The sulfur carrier subunit of molybdopterin synthase, here from an FCB group bacterium, posed a mixed chemical problem. Its site placed flexible, positively charged lysines and an arginine beside a hydrophobic patch of strand residues, so an antibody had to accommodate charge and nonpolar surface side by side.

Target sequence: MTVSVKLFATLRKYLPDDAINKTASIILDDPATTDDIVESMGIPDGHVHLILINGKHAESGSKIHDGEVISIFPPVAGGRN

Starting antibody Fv: VH: QVQLQESGPGLVKPSETLSLTCTVSGFSISSDDWHWVRQAPGKGLEWLGVIEGGIYPQYNTPFTSRLTISVDTSKNQFSLKLSSVTAADTAVYYCARDYDDPFDHWGQGTLVTVSS VL: EIVLTQSPDFQSVTPKEKVTITCRASQSINSKLHWYQQKPDQSPKLLIKHVSTLHSGIPSRFSGSGSGTDFTLTINSLEAEDAATYYCQQSDSEPYTFGQGTKLEIK

Backbone model:
Amino acid sequence: MTVSVKLFATLRKYLPDDAINKTASIILDDPATTDDIVESMGIPDGHVHLILINGKHAESGSKIHDGEVISIFPPVAGGRN
Amino acid sequence: QVQLQESGPGLVKPSETLSLTCTVSGFSISSDDWHWVRQAPGKGLEWLGVIEGGIYPQYNTPFTSRLTISVDTSKNQFSLKLSSVTAADTAVYYCARDYDDPFDHWGQGTLVTVSS
Amino acid sequence: EIVLTQSPDFQSVTPKEKVTITCRASQSINSKLHWYQQKPDQSPKLLIKHVSTLHSGIPSRFSGSGSGTDFTLTINSLEAEDAATYYCQQSDSEPYTFGQGTKLEIK
């Protein structure tokens, strides 16, 4: 499957060099979850605060499908930790 | 093609709230990053903040307590509110689109004067 | 915060001459450096993105170069319409910052 992953704020440093407009095209084996995206892009676990699938809030480990748009947000500046 | 246009009052009294709206035509504000930049008369450009993807705001440090950037997706607009203004906030205010980092489209700018 | 320092602040130049404007960053900003032109009473206009990529519609007499902390905007054969203020801008980290500007005038 292929999903579009948009990264926000400080997470943008994990975008691959071929990303366009802060969005990466990520190829994953079926079935896949949001955890597979985070792992594939090398994003440390503590750096993810919020995930949206097609604009809707998703829990960690949520199932994803081909062609979906995933947005990943870090903790706010200073964060909880 | 793509156009941005600032609108709002040109005169604001000290201690009040400066409020501007940027109207975007030609594409959806949900897909790109939308910035506010200002320029005091005779001075350089100052980045105020951004609303990333139309949903995630970030503000330049001196403005974090006074600045709010918001979106109305149904009108394809994003807005700036700057509270507790002083004469130091007198400037031309620009809205701009960030596509892949640089600001490739700018509004025409609107002068806001803070004066009694 | 990343400080961008342009040089010179002001330059009076003759048409057809080569003009060089520099931008120095207080720390490495990779290739996240962009150049803008601003004429009096106008909005800034994007000239060059990511150090050296010419924006659509910009004349080929404009070019950019540099890496790390030191960047250059070059106008190879100055035209009268190139009289303006030029700004560099970094997008490597927030807050995004601009250089103080370089004003070019025609002799």

All structures and effects on binding were computed, and none was measured. Residues were numbered sequentially along each chain, without an antibody numbering scheme.

In the starting model, heavy-chain D33, E52, D98 and D101 formed salt bridges with target R12, K22 or both. Heavy-chain I55 and Y56 covered target F8 and F73, while heavy-chain D32, Y99 and D100 gathered around target N21. This design served as the initial lead.

The first candidate, heavy-chain D32→W with I55→Y, was likely a large setback. In CDR-H1, tryptophan replaced a hydrogen bond to target N21 with simple packing. In CDR-H2, tyrosine kept target F73 but left F8 for L50. Either the lost polar contact or the added bulk could have been responsible.

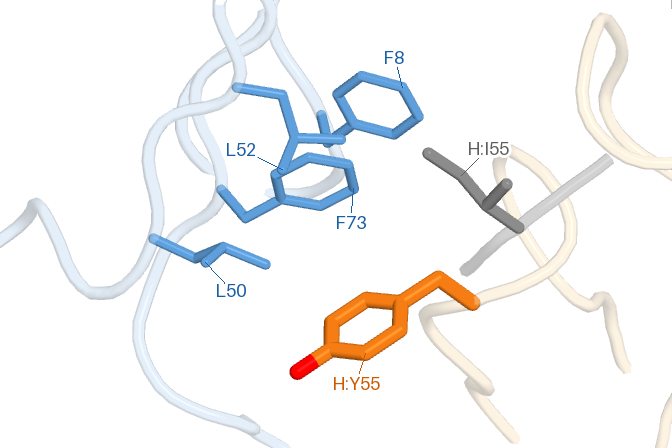
Heavy-chain I55→Y, with the old side chain in gray, the new one in orange, and target F8, L50, L52 and F73 in blue. Dashes in these pictures mark polar contacts in a single prediction; a bond that most other predictions lack is treated as absent in the text.

Predicted binding under light-chain S31→T and E94→V was improved. Neither position, in CDR-L1 and CDR-L3 respectively, touched the target consistently before or after, so the contacts did not explain the gain. This candidate became the current lead, and both changes were carried forward.

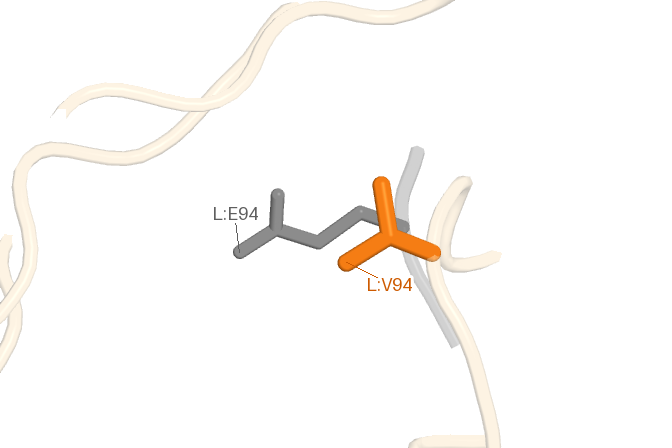
Light-chain E94→V, with no target residue near enough to be drawn.

After heavy-chain D98→E and light-chain N30→G, modelled binding was far worse than that of the current lead. The longer acid in CDR-H3 still paired with target K22, and the light-chain position stayed out of contact. Elsewhere, heavy-chain D33 lost its salt bridge to target R12, heavy-chain D101 lost its bridge to target K22, and heavy-chain E52 stopped packing against that arginine. The cost may have lain in this disturbed charge network.

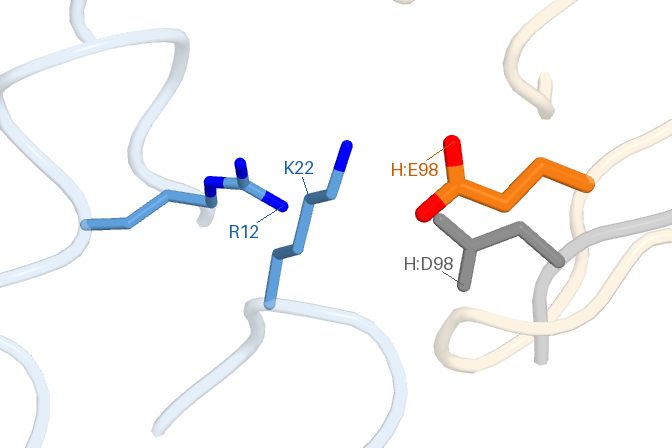
Heavy-chain D98→E beside target R12 and K22.

Light-chain I29→V with V94→F was likely a major step back. Position 29 made no lasting target contact in either form, while the phenylalanine newly reached target A9. The added hydrophobic contact gave no clear reason for the decline.

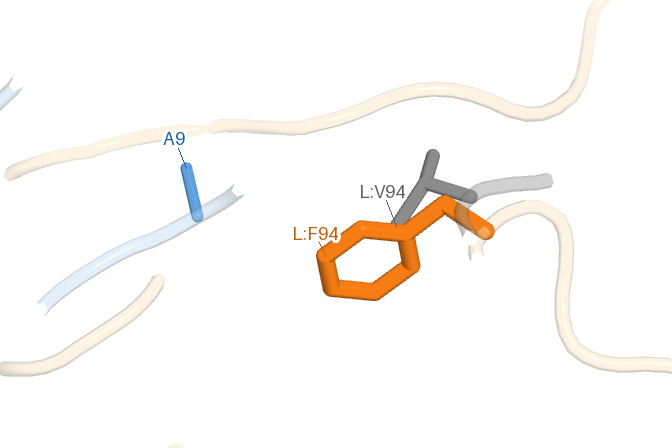
Light-chain V94→F beside target A9.

Computed binding under heavy-chain E52→F and Q58→W was severely impaired, and the pose shifted. E52 had packed against target F8 and R12, paired with the arginine's charge and hydrogen-bonded to the A9 backbone. Phenylalanine offered only packing, against target F8, A9 and F73. Position 58 left target A9 for V76, G78 and a hydrogen bond to the A77 backbone, while heavy-chain Y56 traded target A9 for a bond to the V76 backbone. These gains apparently did not make up for the original anchoring.

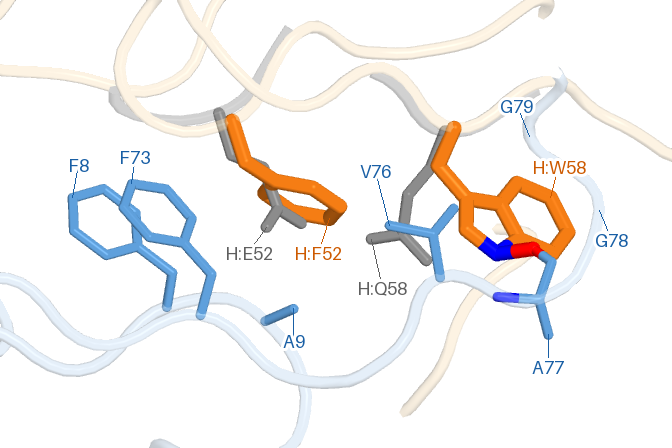
Heavy-chain E52→F and Q58→W near target F8, A9, F73 and V76 to G79, with the old binder laid onto the new pose.

With heavy-chain Y56→V and D100→W, predicted binding fell far below that of the current lead. Y56 had rested on target F8, A9 and F73, and D100 had packed against and hydrogen-bonded with target N21. The candidate could not be placed reliably, so its contacts were unknown. Valine may have been too short for the patch, or tryptophan too bulky for the polar loop.

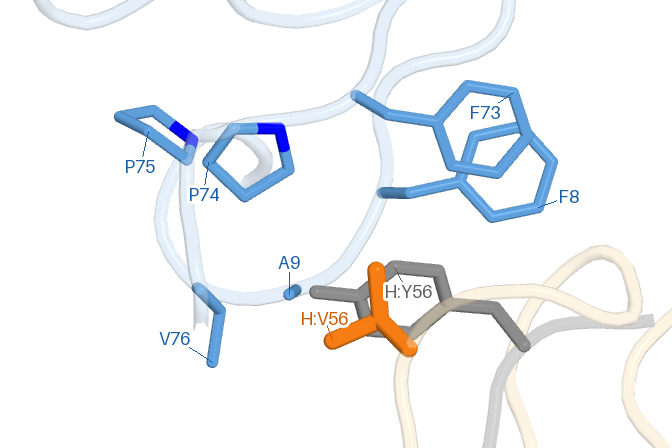
Heavy-chain Y56→V with target F8, A9 and F73 to V76.

Heavy-chain S31→I with Y56→F was likely a setback. The backbone hydrogen bond from position 31 moved from target N21, its partner in the current lead, to K6. Phenylalanine retained target A9 and F73 but lost F8. Removing the hydroxyl may have altered how the ring sat, although its effect could not be separated from the isoleucine's.

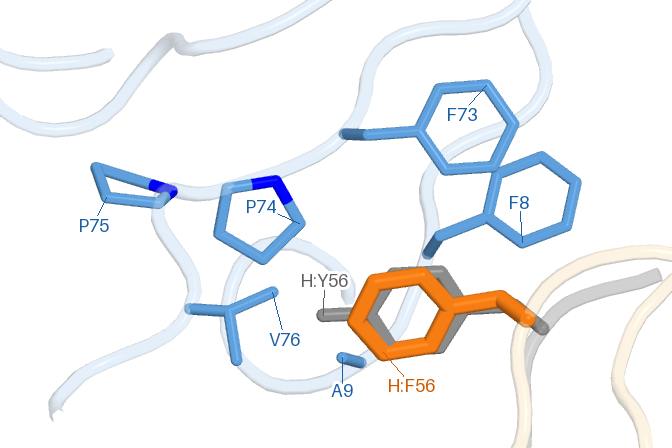
Heavy-chain Y56→F with target F8, A9 and F73 to V76.

Binding under heavy-chain D32→E and D101→E was predicted to be impaired. E32 kept the hydrogen bond to target N21 and added a salt bridge to K6, while E101 switched from target K22 to R12. That arginine gained a hydrogen bond from light-chain Y96 but lost its packing with heavy-chain E52. The placement of ion pairs seemed to matter more than their abundance.

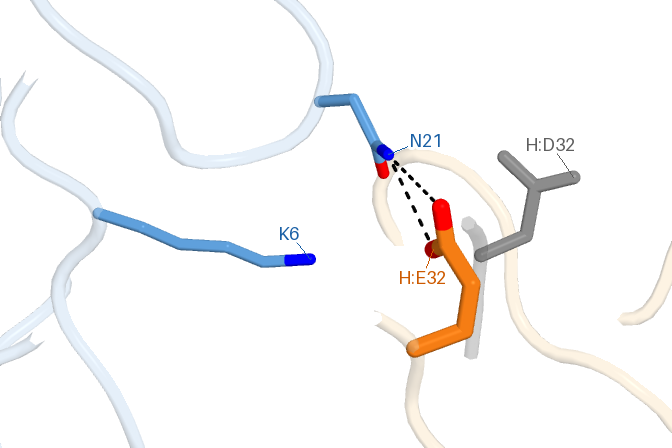
Heavy-chain D32→E beside target K6 and N21.

After heavy-chain D33→E, Q58→I and D101→L, expected binding was much weaker than that of the current lead. E33 exchanged target R12 for K6 as a salt-bridge partner, while still pairing with K22 and also packing against it. L101 met that lysine through nonpolar contact instead of charge, and I58 touched target A9 as glutamine had. Heavy-chain E52 no longer lay against target R12. No single change could be blamed.

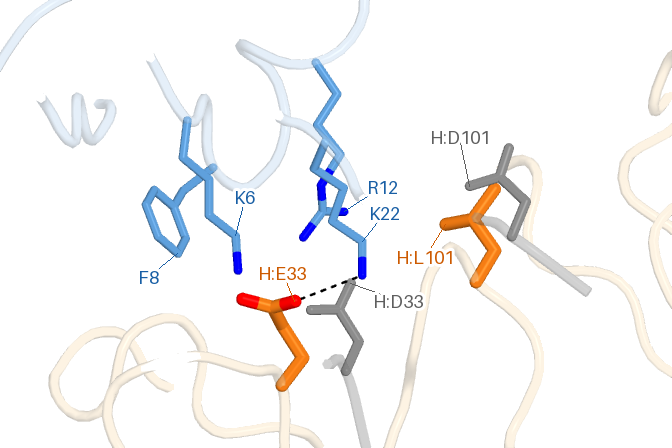
Heavy-chain D33→E and D101→L among target K6, F8, R12 and K22.

Heavy-chain G53→R, I55→Y and D100→I together were likely a severe setback, and no dependable pose emerged. G53 had only grazed target K6 and F8, I55 had covered target F8 and F73, and D100 had hydrogen-bonded with target N21. An arginine near the lysine could have brought crowding and repulsion, though the other changes also altered residues in direct contact.

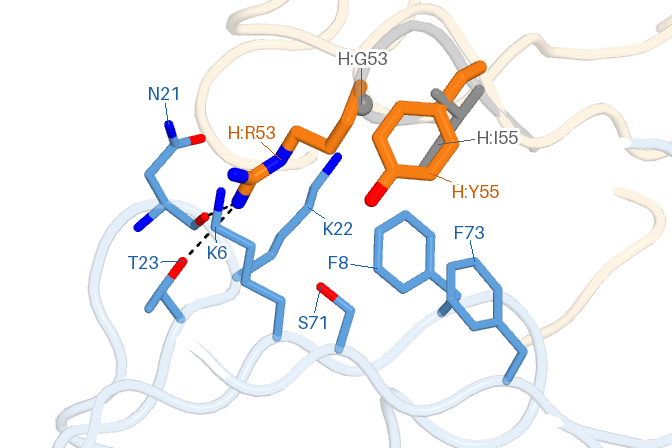
Heavy-chain G53→R and I55→Y with nearby target residues, including K6, F8, N21, K22 and F73.

Modelled binding under heavy-chain S30→T and D98→E was strongly impaired. Threonine gave up the serine's marginal contact with target K6, and E98 kept the salt bridge to target K22. Heavy-chain Y56 reached target P75, but heavy-chain D32 lost its hydrogen bond to target N21, and heavy-chain E52 its packing against target R12. Again, the clearest losses lay away from the changed residues.

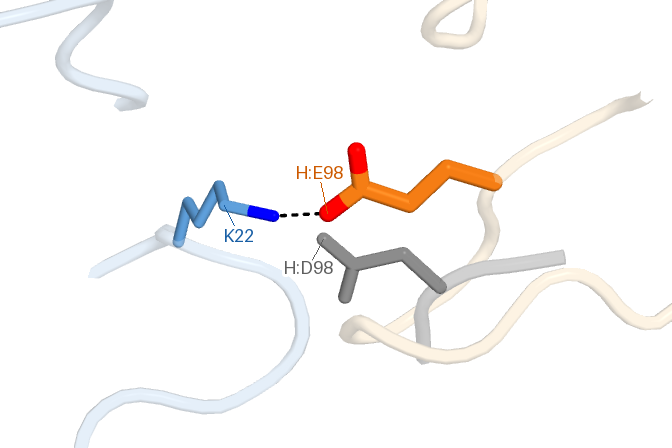
Heavy-chain D98→E beside target K22.

Following heavy-chain S30→W, D33→A and G53→D, computed binding was far poorer than that of the current lead, and the antibody's placement was uncertain. Alanine removed the carboxylate that had bridged target R12 and K22, a plausible cost. The other changes put larger side chains where S30 had brushed target K6 and G53 had brushed both K6 and F8, so crowding was also possible.

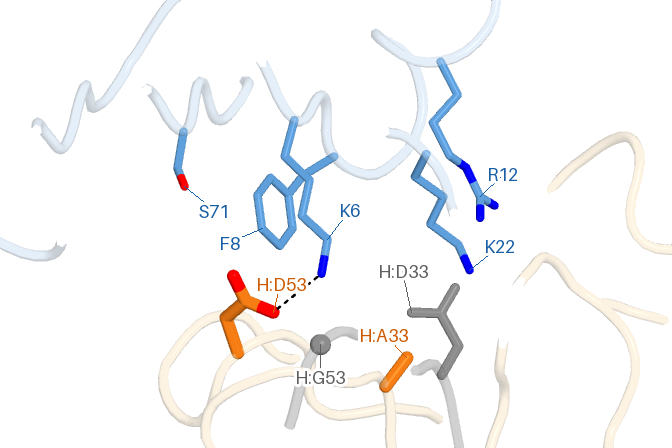
Heavy-chain G53→D and D33→A with target K6, F8, R12, K22 and S71.

Heavy-chain G53→A with D98→E was likely a step back. The added methyl group turned a glancing approach to target K6 and F8 into packing, and E98 maintained the pairing with target K22. These contacts left the decline unexplained.

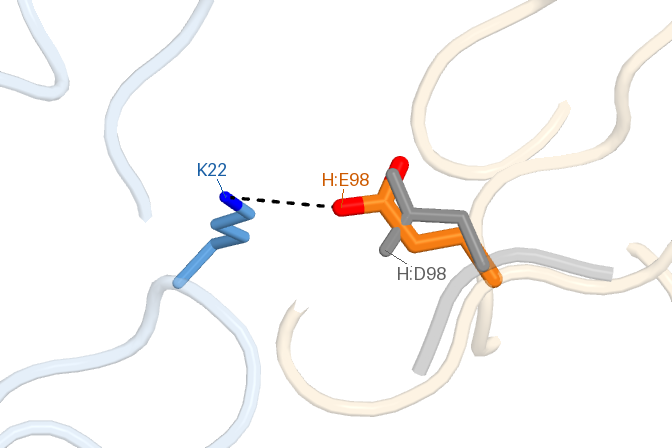
Heavy-chain D98→E shown with target K22.

Predicted binding under heavy-chain D33→K and Y56→R was greatly impaired, with no trustworthy pose to inspect. Lysine reversed the charge that had complemented target R12 and K22, and arginine replaced the ring lying on target F8, A9 and F73. Repulsion and a poor match to the hydrophobic patch were both reasonable explanations.

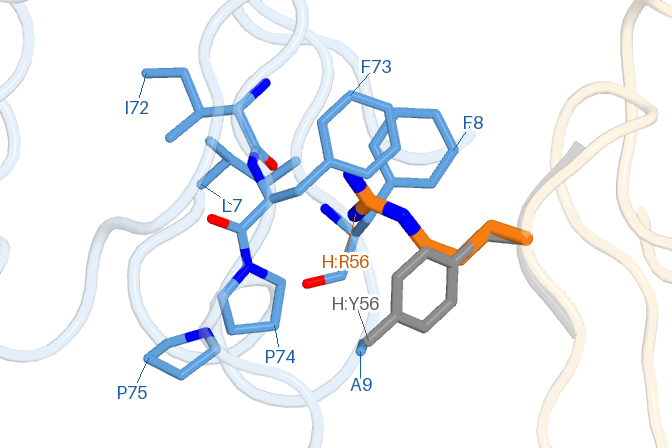
Heavy-chain Y56→R laid onto the earlier design's pose, near target residues including F8, A9 and F73.

After heavy-chain S31→Y, Q58→F and D101→W, modelled binding was much worse than that of the current lead. Y31 lost the backbone hydrogen bond to target N21 and scarcely reached K6. F58 contacted target G78 in place of A9, and W101 leaned on target K22 where aspartate had formed a salt bridge. Together, the large rings may have fitted poorly around this partly polar surface.

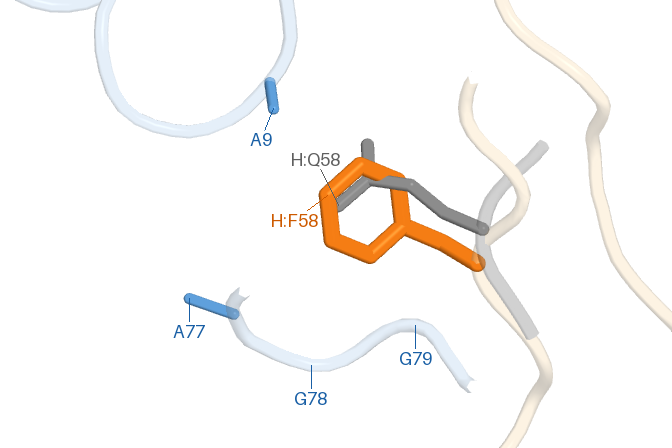
Heavy-chain Q58→F with target A9, A77, G78 and G79.

Heavy-chain D33→E, W34→F and D101→L together were likely an improvement. E33 bridged target K6 and K22 instead of R12 and K22, and it packed against F8. Leucine replaced the ion pair to target K22 with packing, which a lysine's hydrocarbon stem allows. Position 34 had no stable target contact in either form.

Around them, heavy-chain E52 traded packing against target R12 for A9, heavy-chain Y56 reached target P75, and light-chain Y96 hydrogen-bonded to the arginine. Target N21 lost its hydrogen bond with heavy-chain D32 and the bond from its backbone to heavy-chain D100. Because D33→E and D101→L had fared badly alongside Q58→I, the difference pointed to the smaller ring at 34, the retained Q58, or both. All three changes entered the current lead.

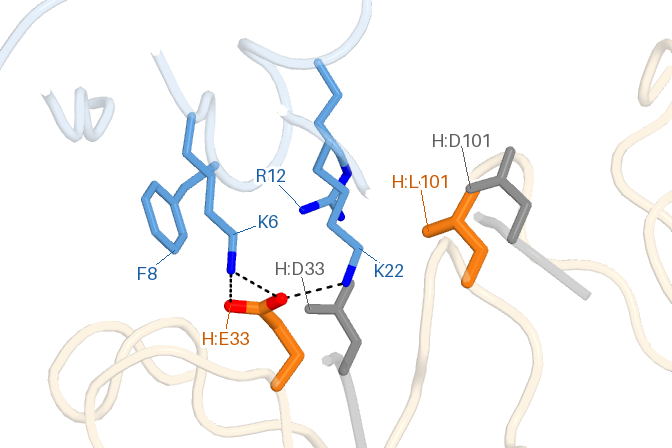
Heavy-chain D33→E and D101→L shown with target K6, F8, R12 and K22.

Computed binding under heavy-chain D98→E and P102→S was improved, and both changes were kept. E98 preserved the salt bridge to target K22, while position 102 remained out of regular contact. Heavy-chain D100 recovered its bond to the target N21 backbone and gained packing against I20. Against this, heavy-chain Y56 stopped packing against target P75, and target R12 lost its bridge to heavy-chain E52 and its bond to light-chain Y96, ending near the like charge of light-chain K32. D98→E had previously appeared only in poorer candidates, so its value probably depended on context. Removing the proline may have let CDR-H3 adjust, or the earlier changes may have accommodated the longer acid.

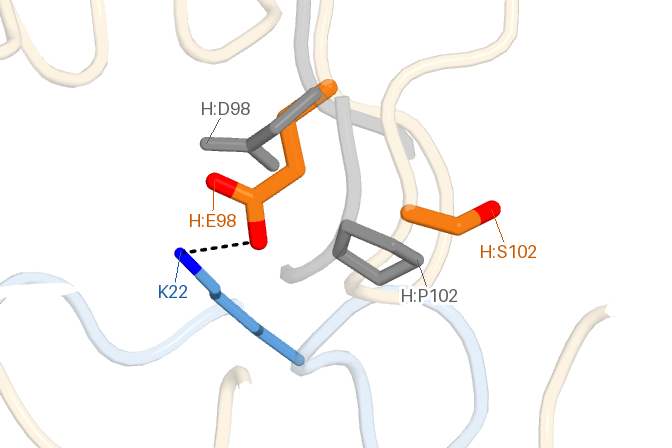
Heavy-chain D98→E and P102→S with target K22.

That candidate was the best overall, with a confidently modelled interface and far better predicted binding than the start. It carried heavy-chain D33→E, W34→F, D98→E, D101→L and P102→S, plus light-chain S31→T and E94→V.

Final sequence: VH: QVQLQESGPGLVKPSETLSLTCTVSGFSISSDEFHWVRQAPGKGLEWLGVIEGGIYPQYNTPFTSRLTISVDTSKNQFSLKLSSVTAADTAVYYCAREYDLSFDHWGQGTLVTVSS VL: EIVLTQSPDFQSVTPKEKVTITCRASQSINTKLHWYQQKPDQSPKLLIKHVSTLHSGIPSRFSGSGSGTDFTLTINSLEAEDAATYYCQQSDSVPYTFGQGTKLEIK

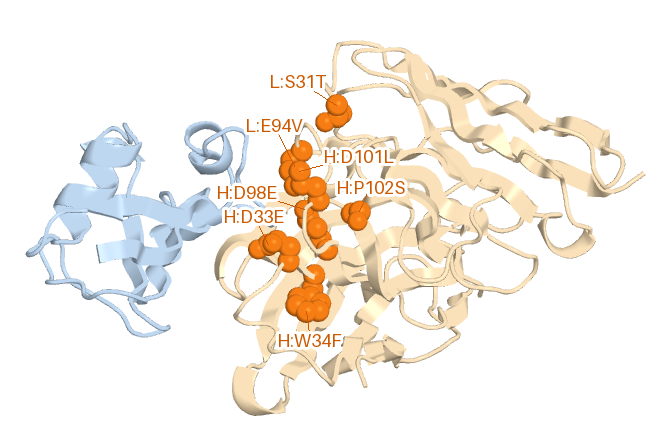
The whole final complex, with the target in pale blue, the binder in pale orange and side chains that differ from the start as orange spheres.

For this target, the predictions favored an interface carried by the heavy chain, with acids at 32, 33 and 98 facing target K6 and K22. Heavy-chain Y99 and D100 held the target's N21 loop through packing and hydrogen bonds, and leucine at heavy-chain 101 suited target K22 in some contexts. In CDR-H2, the preferred set was E52 bonding to the target A9 backbone, glycine at 53, aliphatic I55 against target L50 and F73, and Y56 along target A9 and P74 to V76. A salt bridge to target R12 was dispensable in the best model.

The predictions disfavored candidates that removed or reversed the charge at heavy-chain 33, replaced heavy-chain E52, G53 or Y56, or added large aromatic rings at polar contact positions. Every gain included a change outside the direct contacts, which made such supporting positions worth varying. Since changes always came in groups, these preferences applied to combinations more firmly than to any single residue.